A tryptophan on a short helix of a Streptomyces thioesterase was the most distinctive residue of the site in this study. A serine sat beside it, and the surrounding loops offered a methionine, a tyrosine and several polar side chains. The partner was a 73-residue minibinder. Every structure and outcome here was computed, with binding predicted from a model's assessment of the interface rather than measured.

Target sequence: MTFFTFECPIRWSDMDANGHVNNAVYARYLEETRVNMFADLVPSDPQERLRQNFVVSEQTMKFLQPLVYRTEPVAIVARVTGMKAVSFSLECEIQDDQATYLKASTLMAAYDSTQGRVRRLTAAERDSLSRFTECRDSLAA

Starting binder: SRAEARARVLAERLRAAIEAGDAEAFNRTFGQSLQAYLQIEDEEAKERFSRQVDELVLEIPRRHGIRPRLVLN

Here is the predicted structure of the unmutated complex.
Amino acid sequence: MTFFTFECPIRWSDMDANGHVNNAVYARYLEETRVNMFADLVPSDPQERLRQNFVVSEQTMKFLQPLVYRTEPVAIVARVTGMKAVSFSLECEIQDDQATYLKASTLMAAYDSTQGRVRRLTAAERDSLSRFTECRDSLAA
Amino acid sequence: SRAEARARVLAERLRAAIEAGDAEAFNRTFGQSLQAYLQIEDEEAKERFSRQVDELVLEIPRRHGIRPRLVLN
Repeated sequence: MTFFTFECPIRWSDMDANGHVNNAVYARYLEETRVNMFADLVPSDPQERLRQNFVVSEQTMKFLQPLVYRTEPVAIVARVTGMKAVSFSLECEIQDDQATYLKASTLMAAYDSTQGRVRRLTAAERDSLSRFTECRDSLAA
Repeated sequence: SRAEARARVLAERLRAAIEAGDAEAFNRTFGQSLQAYLQIEDEEAKERFSRQVDELVLEIPRRHGIRPRLVLN
């Protein structure tokens, strides 16, 4: 399938006083997933990284079940659900064989940090993102 | 500080429980460590303690039968 999966470690210090993963920490898990998912797009030149950046424009999270500490990672499954000239959308689920703990939708904007402006996705970026897009004819295959 | 001094004591107890293979003592102390962690105000000390405990968990030998879990009372 076209999904990306990240095996996300749970740190004991991610817990709140109730012994559940702190709601704010899930944003870090989602960010780590994106870093791993798009590692091939990071330019080696630091100045080029600033010109070819991405920022979160919008993120929604549904907290479905509390996640508690365990030594085994939890799976984060991600897919690209939309792509436009200057942006793309991700859908993520945090899950294991017992439950889905969180669902998230994230809108990413292509951004030029040196100019402080939204920019167009490059052809290389579109090609890379297409690896994680649902097949347009998946049912026909 | 008092929270940092307590954190050092708890880290030593975690290590001792691992060396003794004492799962109950480990898990009791592990829960206490989270409570102490949440009360540390100095961010550098807080992060230092967090890493120390993470390293201790990774050092647990499989033969000891310790499965870390938080015991909160």

The binder's second and third helices surrounded the target's Trp12, while its C-terminal loop ran past the target's Met15, Asn18, Tyr69 and Thr71. Each mutant was built on the best design up to that point, called the reference, and compared with it. Edits always refer to the binder.

With Q39A, predicted affinity rose. Neither glutamine nor alanine at this helix 2 position kept up a contact with the target, so the contacts offered no explanation, although alanine generally favors helices. This mutant became the reference.

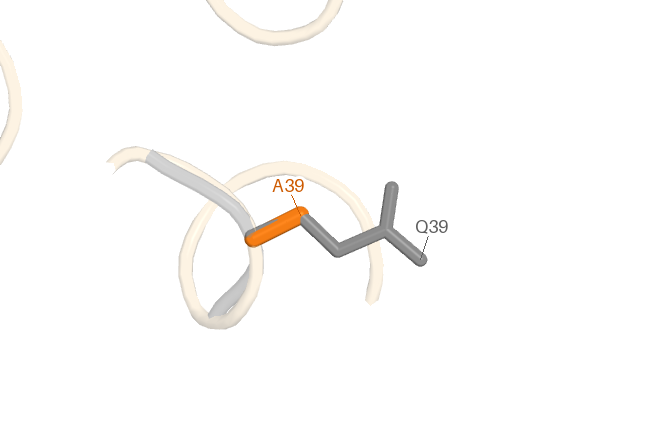
Q39A, with no target residue near enough to draw; close-ups show old side chains in gray, new ones in orange and target residues in blue. Only one of the repeated predictions is pictured each time, with dashes for its possible hydrogen bonds; the text counts only contacts that most of the models share.

F49M weakened predicted binding. Methionine in helix 3 still lay against the target's Trp12, but the binder's Ser50 lost its backbone hydrogen bond to that residue, and its Leu72 came away from the target's Asn18. A flexible chain may have positioned the tryptophan less well than a flat ring.

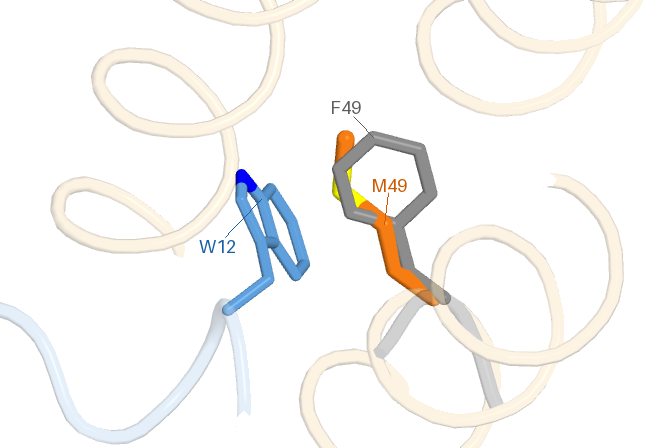
F49M beside the target's Trp12.

The modelled interface deteriorated sharply with F30S. The helix 2 phenylalanine had touched both Trp12 and Tyr69 of the target, and with serine the model could not place the binder reliably. A small polar group probably left too little surface for the two rings.

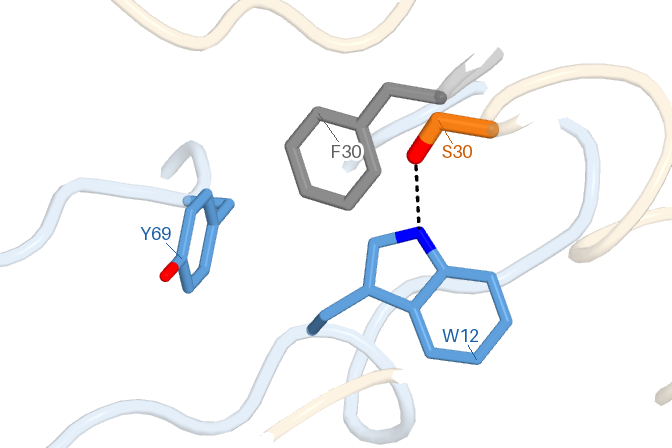
F30S with the target's Trp12 and Tyr69.

Y37W+V53D was predicted to destabilize the complex severely, and no dependable binding arrangement emerged. The binder's Tyr37 had rested against the target's Trp12 and Ser13, and its Val53 against Trp12. Either extra bulk or a charge beside the indole could have been responsible.

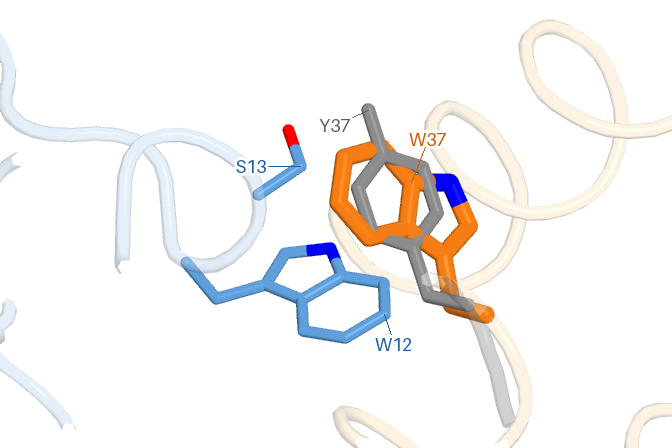
Y37W laid onto the earlier pose, with the target's Trp12 and Ser13.

Predicted affinity fell steeply with D54L, leaving the binder's placement uncertain. In the reference, this helix 3 aspartate had hydrogen-bonded to the target's Trp12. Leucine cannot do that, which suggested that the tryptophan needed a polar partner as well as greasy neighbors.

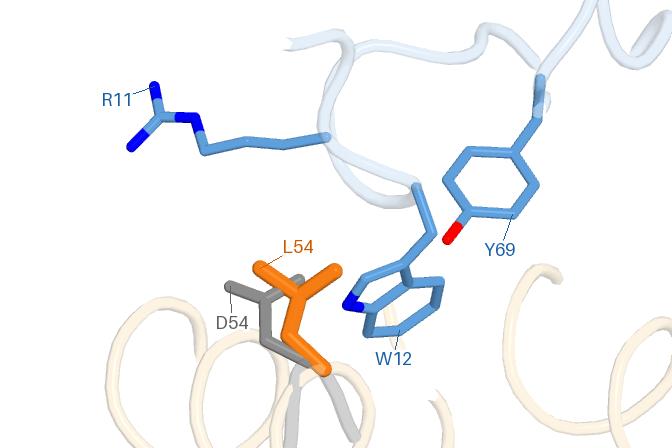
D54L laid onto the earlier pose, with the target's Arg11, Trp12 and Tyr69.

L34K made predicted binding much weaker. The helix 2 leucine had nestled against the target's Trp12 and Met15. Lysine kept the Trp12 contact and hydrogen-bonded to the backbone of both residues, but the binder's Ser50 and Asp54 lost their bonds to Trp12. The new bonds apparently could not pay for a charge in this hydrophobic spot.

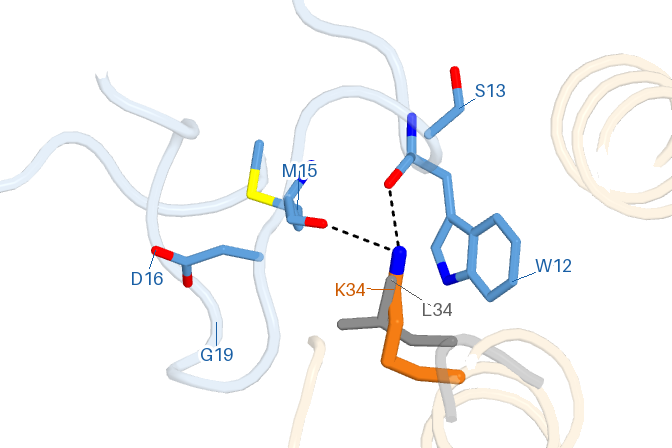
L34K among the target's Trp12, Ser13, Met15, Asp16 and Gly19.

For R67P+P68D, the modelled interface deteriorated badly, and no trustworthy pose remained. In the binder's loop, Arg67 had formed a salt bridge with the target's Glu72, and Pro68 had leaned on its Thr71. The pair removed a positive charge, added a negative one and shifted a rigid proline, effects that could not be separated.

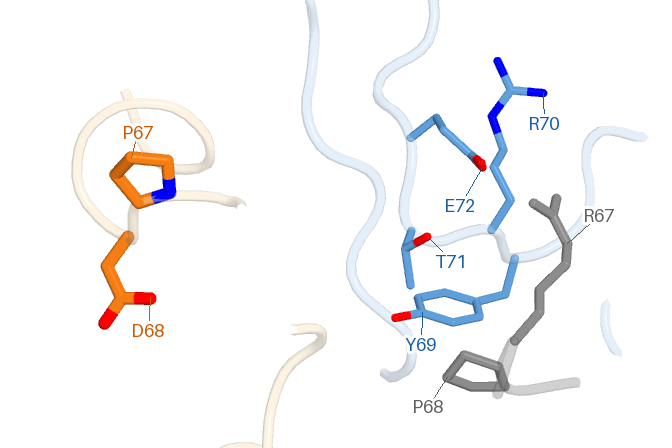
R67P+P68D laid onto the earlier pose, with the target's Tyr69, Arg70, Thr71 and Glu72.

Y37Q caused a large fall in predicted affinity. Without the tyrosine ring against the target's Trp12 and Ser13, the model found no convincing way to dock the binder. Glutamine likely could not supply the same broad, flat surface.

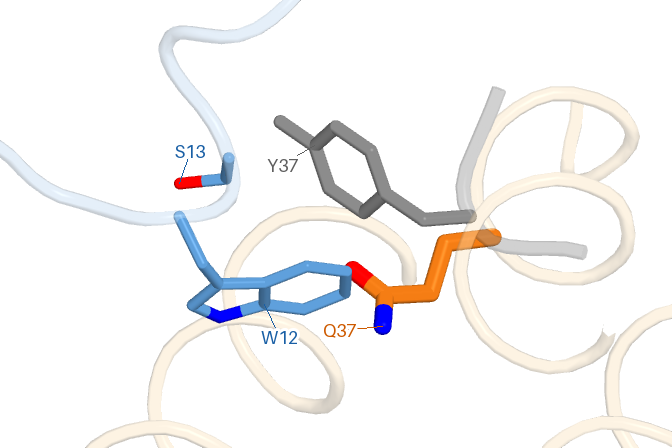
Y37Q laid onto the earlier pose, with the target's Trp12 and Ser13.

Predicted binding was far weaker with L72T. Leucine near the binder's C-terminus had sat against the target's Asn18, which the shorter threonine only grazed.

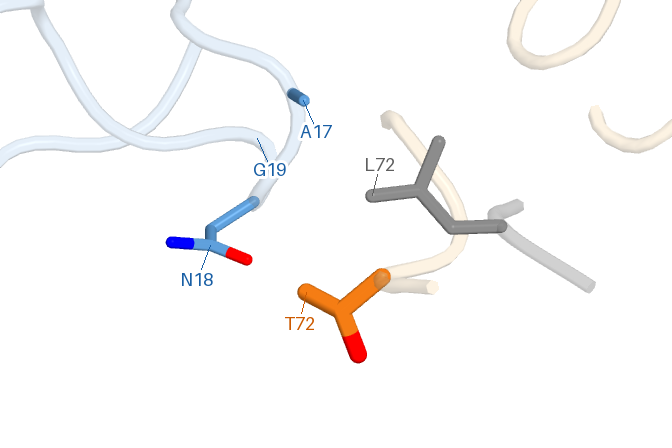
L72T near the target's Ala17, Asn18 and Gly19.

L72K was predicted to destabilize the complex heavily. Lysine made no lasting target contact, and the binder's Ser50 lost its backbone bond to Trp12. Since both a short polar residue and a long charged one fared poorly, leucine's nonpolar bulk seemed to matter, even opposite an asparagine.

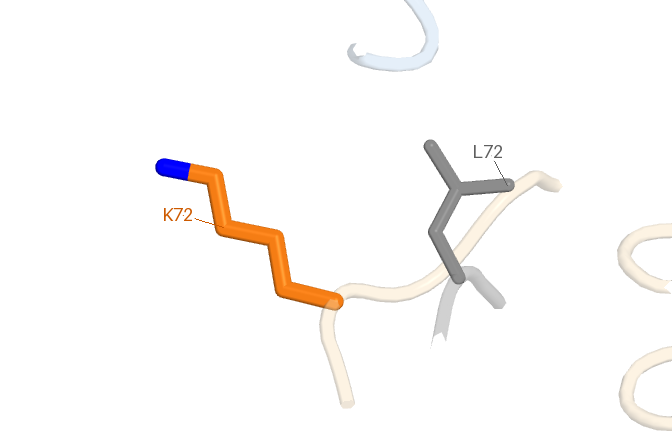
L72K with the old binder laid onto the new pose, and no target residue near enough to draw.

The modelled interface improved with V57I. Both side chains at this helix 3 position merely brushed the target's Tyr69 and Thr71, so the contacts did not reveal why, though the added carbon may have filled a little space. The reference now carried Q39A+V57I.

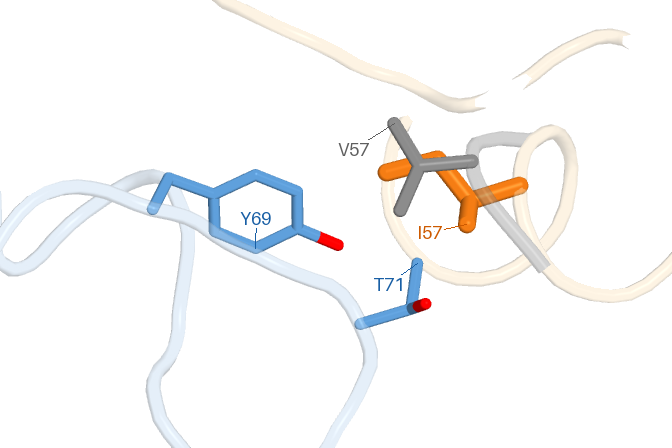
V57I near the target's Tyr69 and Thr71.

Under F49V+D54W, predicted affinity dropped a long way. Valine hardly reached the target's Trp12, where phenylalanine had made close contact. The binder's new tryptophan only skimmed the target's Arg11, giving up the aspartate's salt bridge to it and the hydrogen bond to Trp12. The binder's Ser50 also lost its backbone bond. New contacts, from the binder's Gln35 to the target's Ala17 backbone and from its Leu70 to Gly19, evidently did not compensate.

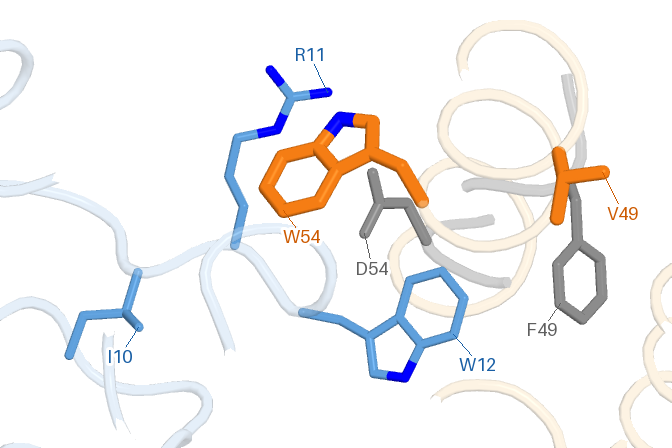
F49V+D54W with the target's Ile10, Arg11 and Trp12.

L70V gave weaker predicted binding. The loop leucine had pressed against the target's Met15, whereas valine made only glancing contact with Met15, Gly19 and Tyr69. In this setting it seemed too short to settle against any of them.

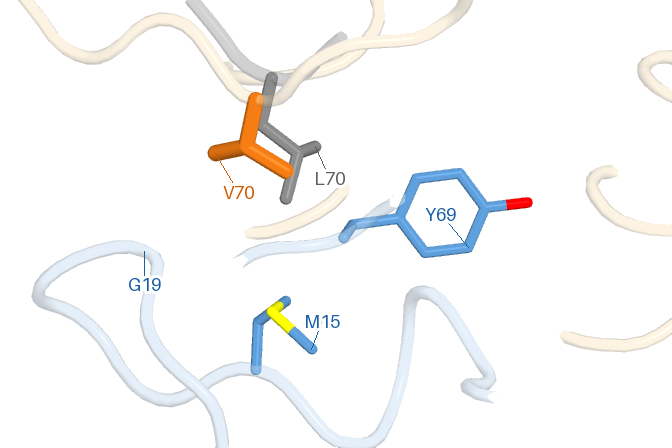
L70V near the target's Met15, Gly19 and Tyr69.

P68V+L70M was predicted to destabilize the complex. Valine kept the proline's contact with the target's Thr71 and added Tyr69, while methionine lay against Tyr69 instead of Met15. Losing the Met15 contact or the proline's stiffness might have outweighed the additions.

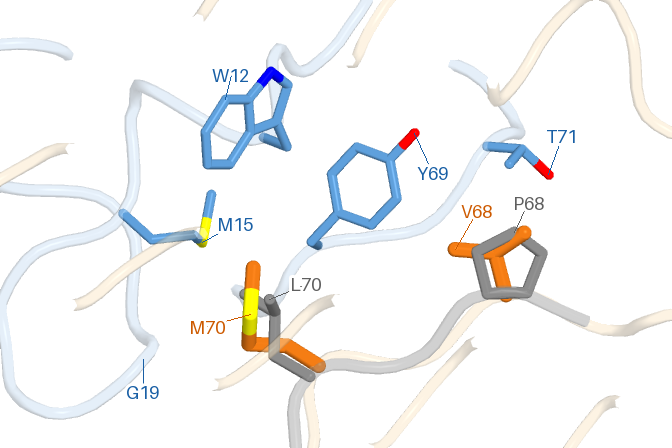
P68V+L70M with the target's Trp12, Met15, Gly19, Tyr69 and Thr71.

With F30L+L70V, predicted binding was stronger. Leucine preserved the phenylalanine's contacts with the target's Trp12 and Tyr69. The binder's Val70 met Tyr69 in place of Met15, and its Ile57 now also sat firmly against Tyr69. L70V alone had lowered predicted affinity on the same reference, so F30L changed the result, perhaps by making room for closer packing around the tyrosine. F30L was never tried alone, leaving valine's own contribution unknown. Both edits joined the reference.

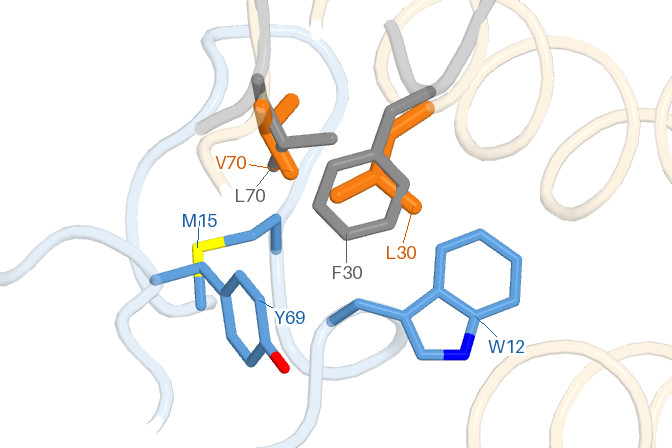
F30L+L70V with the target's Trp12, Met15 and Tyr69.

Predicted affinity fell with A11L+N27S. These positions, in helices 1 and 2, stayed clear of the target before and after, yet the binder's Ile57 lost its hold on the target's Tyr69. A shift within the binder was possible, but the contacts did not identify a cause.

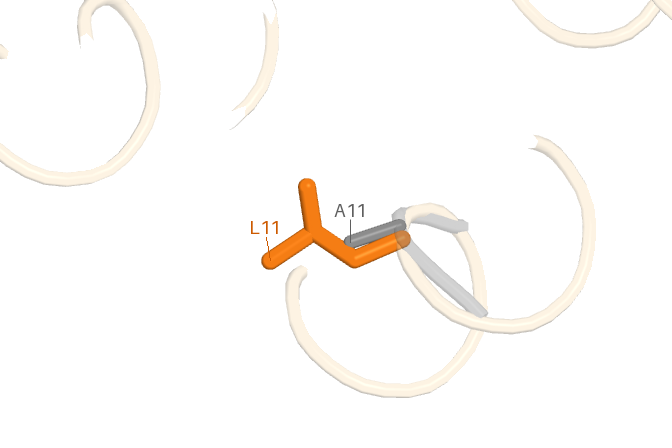
A11L, with no target residue near enough to draw.

L38P+V53E made the modelled interface deteriorate drastically, with no credible pose left. The binder's Leu38 had covered the target's Ala17, and its Val53 had flanked Trp12. Proline tends to break helices, and glutamate would bring charge to the indole, so either could have done the damage.

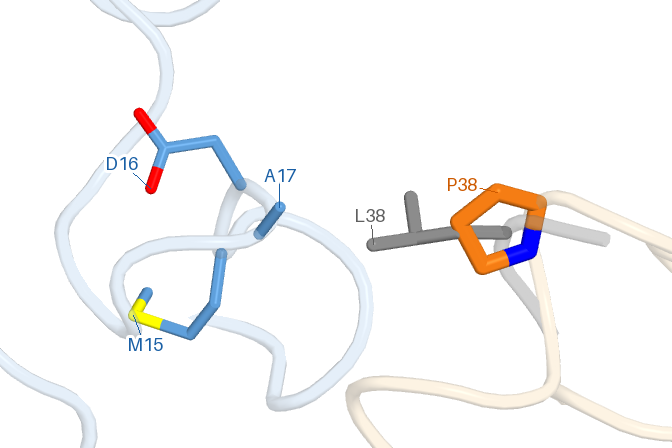
L38P laid onto the earlier pose, with the target's Met15, Asp16 and Ala17.

Predicted binding was much weaker with L34F, and the model could not settle on a complex. Leucine had fitted against the target's Trp12 and Met15, where a rigid ring was probably too bulky. Taken with L34K, this suggested that both shape and hydrophobicity counted here.

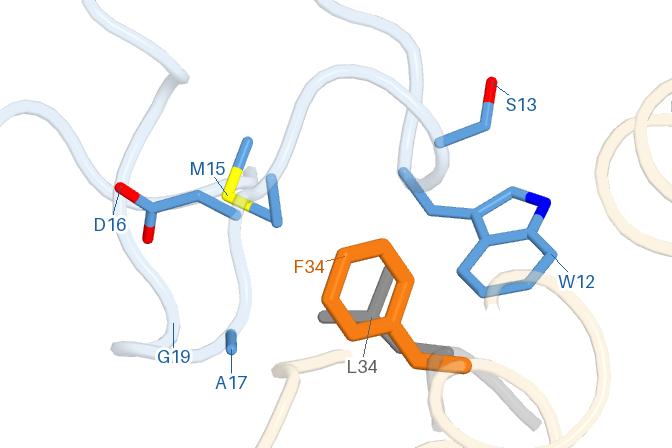
L34F among the target's Trp12, Ser13, Met15, Asp16, Ala17 and Gly19.

The best design overall carried F30L+Q39A+V57I+L70V. Its predicted binding was far stronger than that of the starting binder, and its interface was modelled with confidence.

Final binder: SRAEARARVLAERLRAAIEAGDAEAFNRTLGQSLQAYLAIEDEEAKERFSRQVDELILEIPRRHGIRPRVVLN

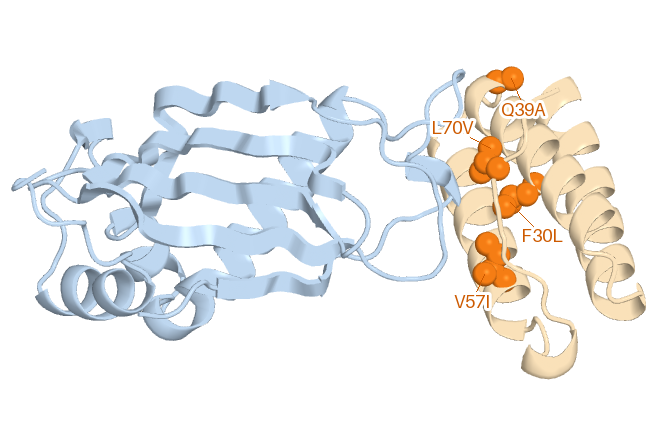
The final complex, with the target in pale blue, the binder in pale orange and side chains that differ from the start as orange spheres.

The predictions favored a close-fitting, largely hydrophobic cradle for the target's Trp12, built from the binder's Leu30, Ser33, Leu34, Tyr37, Phe49, Val53 and Ile57. Aromatic rings suited positions 37 and 49, and leucine suited 34. The binder's Ser50 and Asp54 supplied the hydrogen bonds to Trp12, with Ser50 also bonding to the target's Ser13.

Around the target's Tyr69, the favored arrangement was a cluster of aliphatic side chains at binder positions 30, 57 and 70, with valine at 70 succeeding only alongside Leu30. At the edges, the binder kept Leu38 against the target's Ala17, Pro68 against Thr71 and Leu72 against Asn18.

The predictions argued against serine at binder position 30, charge or extra bulk at 34, a polar residue at 72, and trading Asp54 for a hydrophobic side chain. Acids at 53 and prolines at 38 or 67 also looked risky, though each was seen only together with another edit.